The target is the bacterial mercuric resistance operon regulatory protein, which controls genes for coping with mercury. The site combines helical residues with neighbouring loops.

Target sequence: MEPFTIGKLARLSGVGVETVRFYERRGLIKQPAVKEGFRKYSEADAQRIRFIKRAQDLGFTLKEIKVLLELNADPRSTCADIKDQTEAKMKEVEEKIRDLKKMKKSLERLSVACGEGKKAIAHCEILNCFEPGWKCE

The binder is a 118-residue nanobody, numbered sequentially along the chain, as is the target.

Starting sequence: QVQLVESGGGLVQPGGSLRLSCAASGFTFRDYIMNWYRQVPGQGLEWVTSISDWNPPKYADSVKGRFTVSRDNPKSTVSLQMNSLKPEDTGVYYCMARRPFPGSDNHWGQGTQVTVSS

The two are predicted to dock like this:
Amino acid sequence: MEPFTIGKLARLSGVGVETVRFYERRGLIKQPAVKEGFRKYSEADAQRIRFIKRAQDLGFTLKEIKVLLELNADPRSTCADIKDQTEAKMKEVEEKIRDLKKMKKSLERLSVACGEGKKAIAHCEILNCFEPGWKCE
Amino acid sequence: QVQLVESGGGLVQPGGSLRLSCAASGFTFRDYIMNWYRQVPGQGLEWVTSISDWNPPKYADSVKGRFTVSRDNPKSTVSLQMNSLKPEDTGVYYCMARRPFPGSDNHWGQGTQVTVSS
């Protein structure tokens, strides 16, 4: 059986070793003590990293993920506390979806405005929309 | 076989100190959140403190500043230093181990009696 090194942890967690080191530096996982030349990780470390990675994929920041982990460790916490964090993130995601739909609509308008793209570059309105403060809808 | 064995309870005067210990075996100790609970006469089971490898220790308001929890992963033990003890701290103190993510492997010790009385 392969020893449970940082390399095995990374593979089981679906991340690179550099990501495991990053999470250790950010205090999201605890680096196990060295015993006679190597650090022994565990399945619980892999579960924690998979949780962190999945939460990041859902748009949680590392600061927010620390809150989720603290709630999970606190026996006074309830499922309602986790639900509150999830609903707040859901509202943020809904706002991003709305903004992305506006952006797509603006890009569609710009694409149509150029037609077949035969206008001289000096007359291309697409380039005028790329000013700072992007509000091309 | 999973076992949690508490020790260090006893009779102490108000204002005194005790140090409880919980020895664990049969599971990978560092993977668990370790907890102390107490059964106070006339009240239900009360959470006292938790300690894990990943998060700072947490304490119930009633013991904050007086109790200090620590863990020793090489020895598979968790300890509770109880200072400035009050009669209200009297009860049976239980060690409990919980995994931090979904699952049903909570493990309980049999408890140790702490009595704070003149």

Every structure here, and every verdict on whether binding rises, falls or holds, comes from computation rather than measurement. Each step makes substitutions in the template, the best design so far.

Assume F101L is introduced. Is binding predicted to drop? Yes, it is, and the template stays. The binder's Phe101, in CDR3, packs against target Gln47, Arg48, Phe51 and Leu69, whereas the variant has no reliable pose. With the loop otherwise unchanged, leucine may underfill this partly hydrophobic pocket.

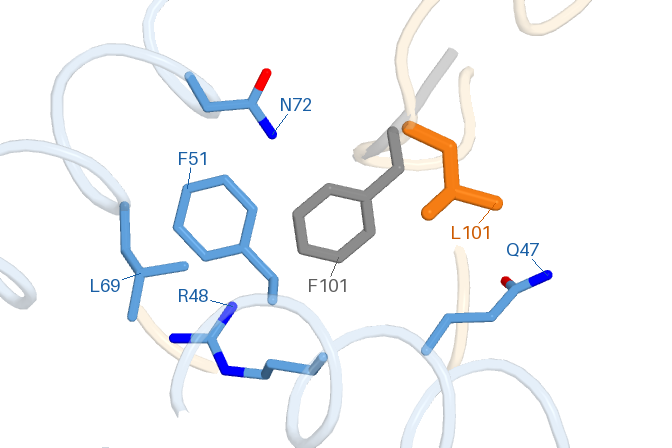
F101L beside target Gln47, Arg48, Phe51 and Leu69, with the old side chain gray, the new one orange and target residues blue. Throughout, dashed lines are the polar contacts of just the one model drawn; the text follows the consensus of the predictions, so the two can differ.

Does N55Q make the modelled binder stickier? No, about equally sticky, so it is not kept. Asn55 in CDR2 rests on target Glu70 and Ala73. The longer glutamine keeps only Glu70, and binder Asp53 loses its salt bridge to target Lys30, apparently at little cost.

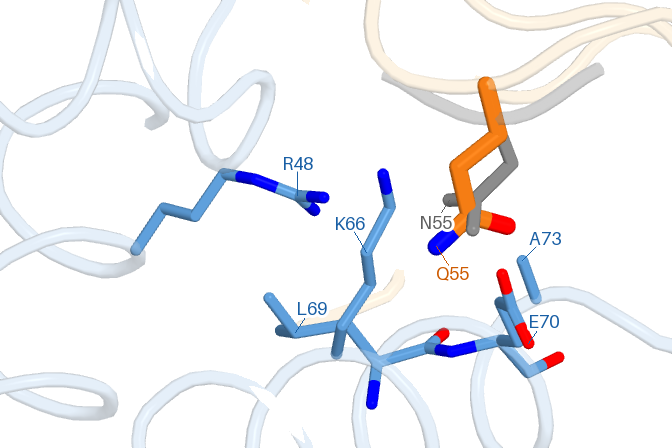
N55Q near target Glu70 and Ala73.

Does K58H give better predicted affinity than the template has? No, poorer, and it is dropped. Lys58 in CDR2 lies against target Asp74, but the histidine variant cannot be placed with confidence. A short, rigid ring may fit this spot less well than a flexible chain.

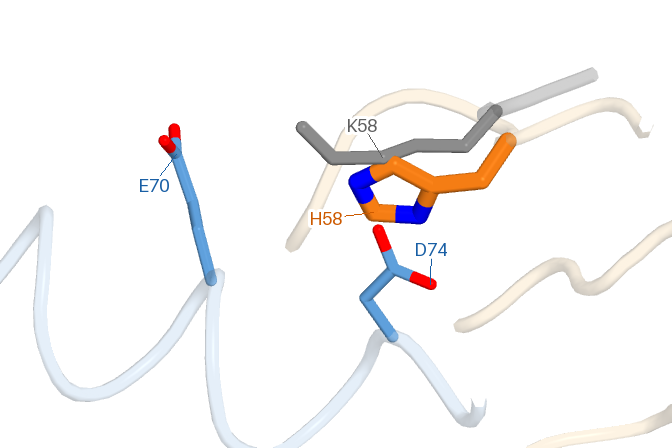
K58H near target Glu70 and Asp74.

Suppose N55L+G103S is introduced. Is binding predicted to fall? No, it is predicted to rise, and both enter the template. Leu55 gives up target Ala73 but stays on Glu70, whose carbon stem may suit a nonpolar partner. Position 103 in CDR3 has no lasting target contact before or after, and neither substitution can be credited alone.

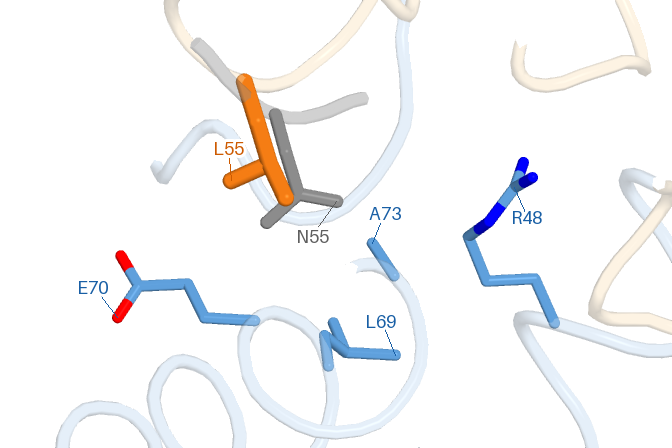
N55L near target Leu69, Glu70 and Ala73.

Is S50M+P100L+F101L expected to make the binder stickier? Yes, stickier, and all are carried forward. In CDR2, Ser50 only grazes target Pro75, whereas Met50 packs on Ala73. In CDR3, Leu100 turns proline's faint contact with target Asn72 into packing on Asn72 and Ala73, while Leu101 sits more loosely than the phenylalanine. Binder Trp54 also gains target Lys30 and Leu69. Since F101L fares worse alone, the added nonpolar bulk nearby may compensate for it.

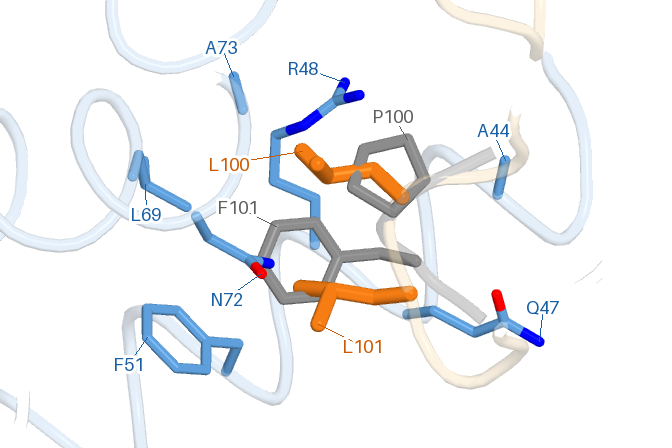
P100L+F101L among target Gln47, Phe51, Leu69, Asn72 and Ala73.

Does R30N+D31E+L101I improve on the template's computed affinity? No, it is far poorer, and the set is discarded. In CDR1, Arg30 forms a salt bridge with target Asp45, hydrogen-bonds to the Lys30 backbone and packs on Pro32. Binder Asp31 hydrogen-bonds to target Ser42 and rests on Ala44, while Leu101 brushes its pocket. No dependable pose remains. The lost positive charge is a plausible cause, though the longer acid or the branched isoleucine could contribute.

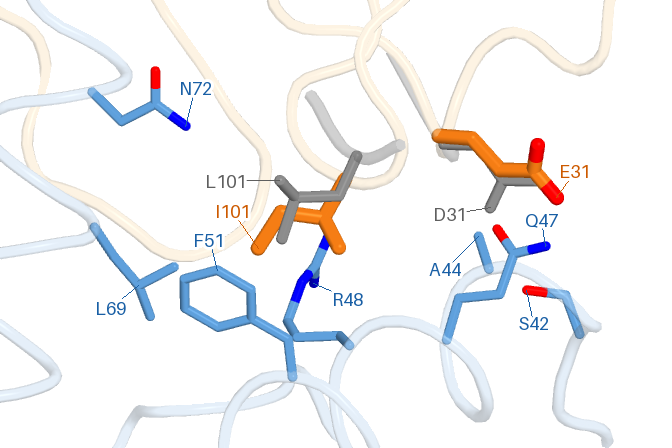
D31E+L101I with target Ser42, Ala44, Gln47 and Phe51.

Assume D53R+P102R is introduced. Is binding predicted to drop? Yes, sharply, so the template stands. Asp53 in CDR2 pairs with target Lys30, and Pro102 in CDR3 packs on Gln47. The variant has no trustworthy pose. An arginine facing that lysine may be repelled, though the two substitutions cannot be separated.

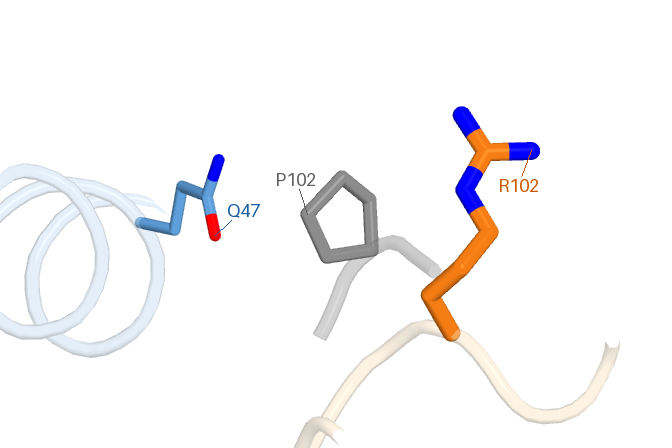
P102R near target Gln47, with the variant laid onto the earlier design's pose.

Does I33F+P102N make the binder stickier in the prediction? Yes, and both join the template. Phe33 in CDR1 covers target Ala73, as isoleucine does, while Asn102 lets go of Gln47. Binder Arg99 gains packing on target Ala44 and a hydrogen bond to Gln47. Binder Trp54 bonds to the target's Gly27 backbone, although it and Asp53 stop packing on Lys30. The benefit may come from this wider resettling.

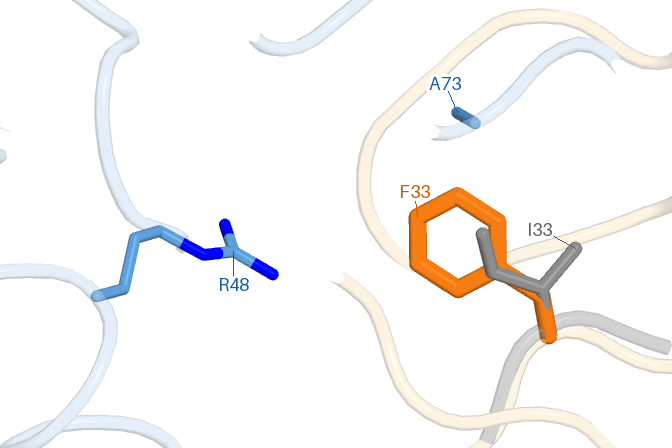
I33F near target Arg48 and Ala73.

Does S104R give better predicted affinity than the template? Yes, better, and it is kept. Neither residue at this CDR3 position steadily touches the target. Binder Met50 leaves target Ala73, and binder Lys58 approaches the like-charged Arg76, so the contacts do not explain the gain.

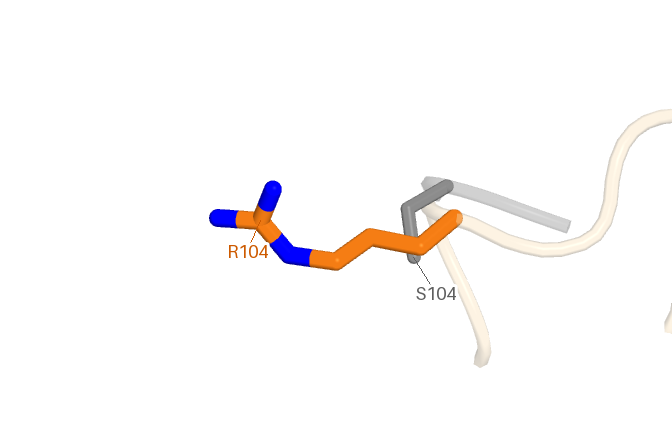
S104R, with no target residue close enough to draw.

Suppose R30E+L101W is introduced. Is binding expected to weaken? Yes, greatly, and neither is retained. In the template, Arg30 pairs with target Asp45, while Leu101 now packs on Arg48, Phe51 and Leu69 and makes backbone hydrogen bonds to Gln47 and Asn72. The variant yields no convincing pose. Glutamate would set acid against acid, and tryptophan may overfill the pocket.

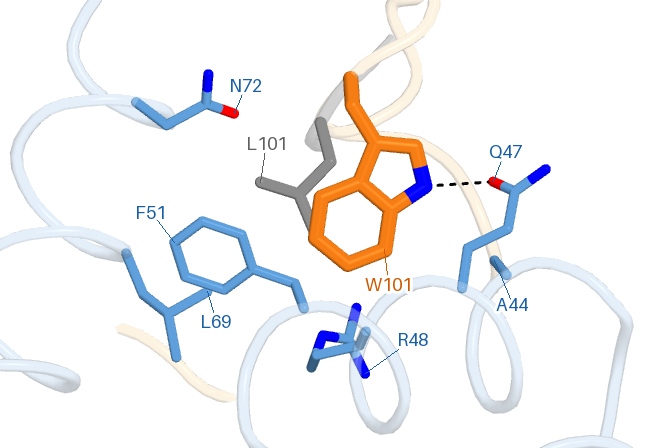
L101W among target Gln47, Arg48, Phe51, Leu69 and Asn72.

Does K58L+R99A+L100F make the modelled binder stickier? No, about equally sticky, so the template is unchanged. Leu58 packs on target Asp74 and removes the like charge near Arg76. Ala99 forfeits arginine's contacts with target Ala44 and Gln47. Phe100 leaves Ala73 but extends to Gln47, Phe51 and Leu69. With binder Met50, Trp54 and Arg98 also shifting contacts, gains and losses may cancel.

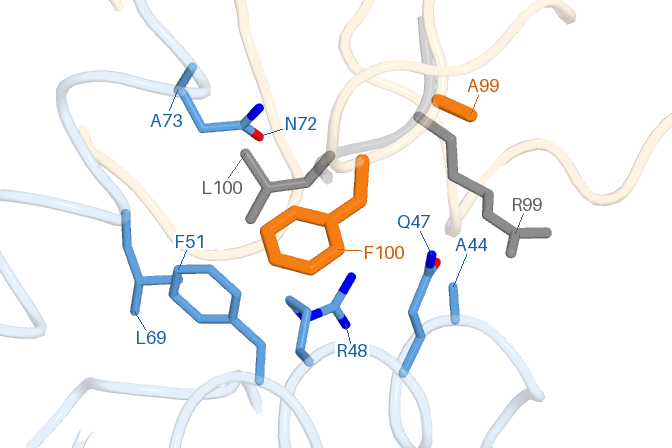
R99A+L100F with target Ala44, Gln47, Phe51 and Leu69.

Does Y59R+N106K give better computed affinity than the template? Yes, better, and both are adopted. Position 59 in CDR2 only skims target Arg76 either way, and position 106 in CDR3 has no steady contact. Binder Trp54 picks up target Arg48 as Leu100 releases it. Both substitutions add positive charge, but direct contacts offer no clear explanation.

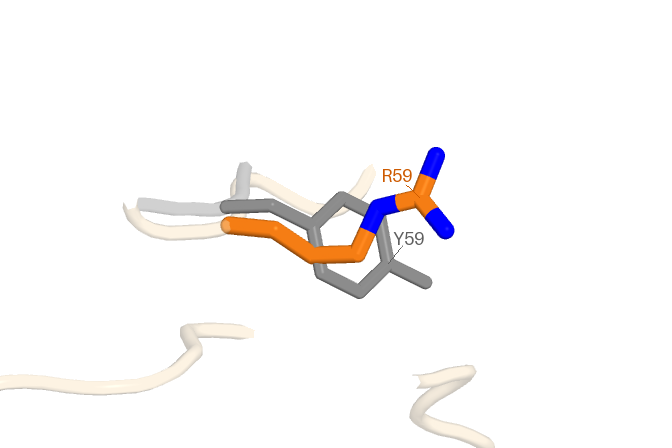
Y59R, with no target residue near enough to be shown.

Assume R30S+R98Y is introduced. Is binding predicted to drop? Yes, steeply, and the pair is set aside. The short, neutral Ser30 loses arginine's hold on target Lys30, Pro32 and Asp45. Tyr98 in CDR3 still hydrogen-bonds to target Asn72 but loses the bond to its backbone. Either loss could matter, and new packing by binder Asp53 and Trp54 does not seem to compensate.

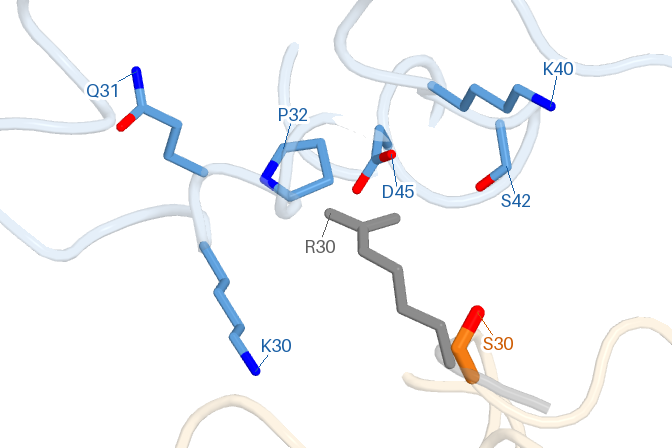
R30S near target Lys30, Pro32 and Asp45.

Is D53L+L100P predicted to make the binder stickier? No, far less sticky, so it is not kept. Asp53 by now hardly meets target Lys30, and Leu53 instead makes a backbone hydrogen bond to Glu70. Pro100 keeps target Leu69 and Ala73 but loses Asn72. In CDR1, binder Arg30 loses target Asp45, and binder Asp31 trades Ser42 and Ala44 for a salt bridge with Arg48. Displacing that loop may account for the decline.

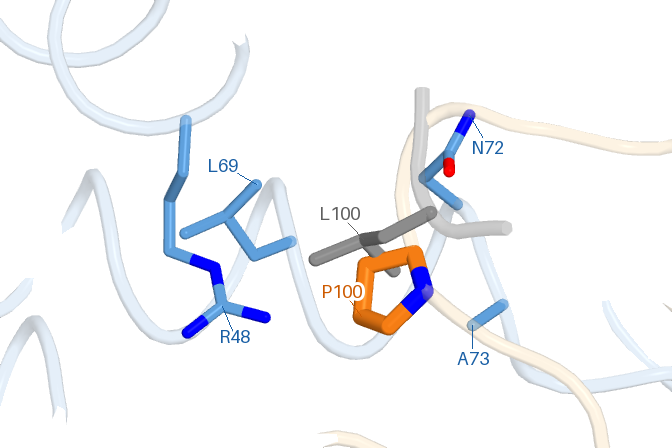
L100P near target Leu69, Asn72 and Ala73.

Does D31W give better predicted affinity than the template? No, far poorer, and Asp31 stays. The aspartate hydrogen-bonds to target Ser42 and packs on Ala44, despite lying near the acidic Asp45. The tryptophan variant has no reliable pose, suggesting that this spot favors a small hydrogen-bond acceptor over a bulky ring.

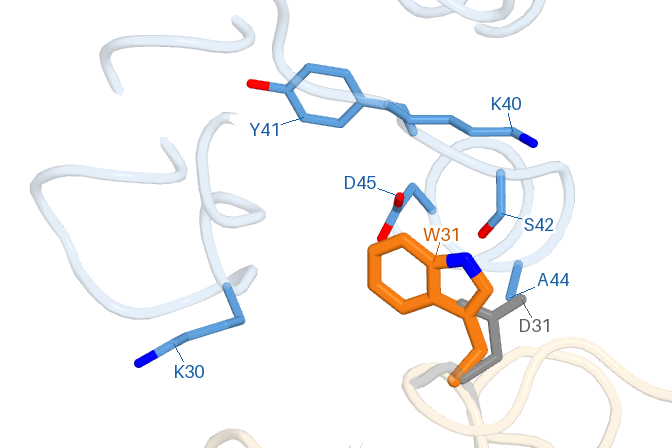
D31W near target Ser42, Ala44 and Asp45, with the variant laid onto the earlier design's pose.

Suppose R30K+N35A is introduced. Is binding predicted to fall? Yes, and the template stands. The binder's new lysine keeps the salt bridge with target Asp45 but loses Pro32 and the hydrogen bond to the target's Lys30 backbone. Ala35, also in CDR1, gives up a faint contact with target Pro75. Charge alone may not replace arginine's longer reach and extra hydrogen bonding, though N35A could share the blame.

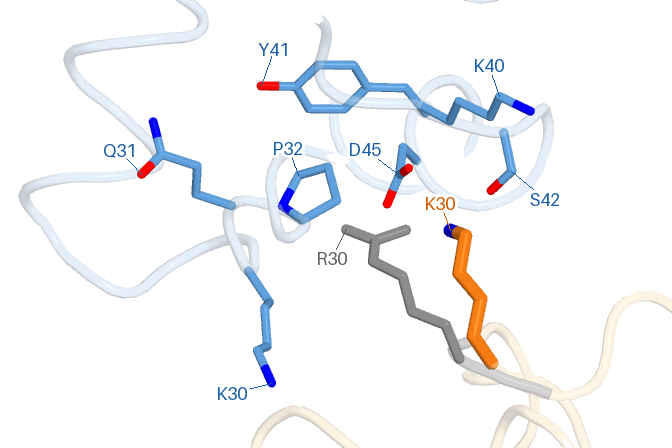
R30K near target Lys30, Pro32 and Asp45.

The best design overall carries I33F+S50M+N55L+Y59R+P100L+F101L+P102N+G103S+S104R+N106K. It is predicted to bind far better than the start, with a confidently modelled interface.

Final sequence: QVQLVESGGGLVQPGGSLRLSCAASGFTFRDYFMNWYRQVPGQGLEWVTMISDWLPPKRADSVKGRFTVSRDNPKSTVSLQMNSLKPEDTGVYYCMARRLLNSRDKHWGQGTQVTVSS

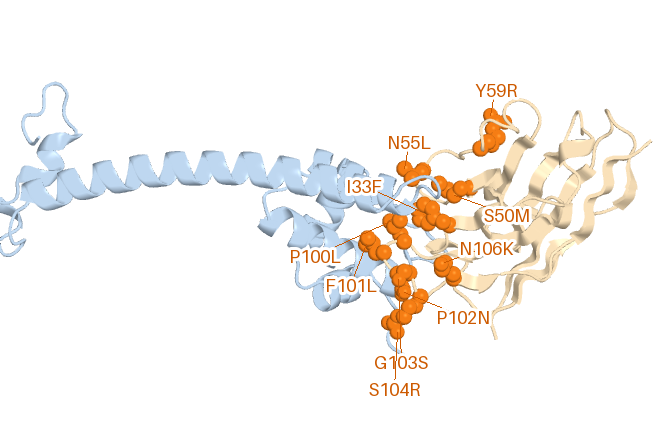
The final complex, with the target pale blue, the binder pale orange and side chains that differ from the start as orange spheres.

What does this target want from a binder? The predictions favor arginine at binder position 30, facing target Asp45, and a small aspartate at 31, facing Ser42. Every variant that replaces either fares worse, though only D31W does so in isolation.

They also favor nonpolar side chains at binder positions 100 and 101, against target Phe51, Leu69 and Ala73, with leucine at 101 succeeding only in company. Around this core, binder Phe33 covers target Ala73, Trp54 and Leu55 lie on Glu70, and framework Trp47 rests on Pro75 and Arg76. Binder Arg98 and Arg99 supply hydrogen bonds to target Asn72 and Gln47. Positive residues at binder positions 59, 104 and 106 accompany predicted gains without an evident contact to explain them.

The predictions argue against tryptophan at binder position 31 and histidine at 58. Less certainly, because these occur only in combinations, they disfavor replacing Asp53, restoring proline at 100, or putting isoleucine or tryptophan at 101.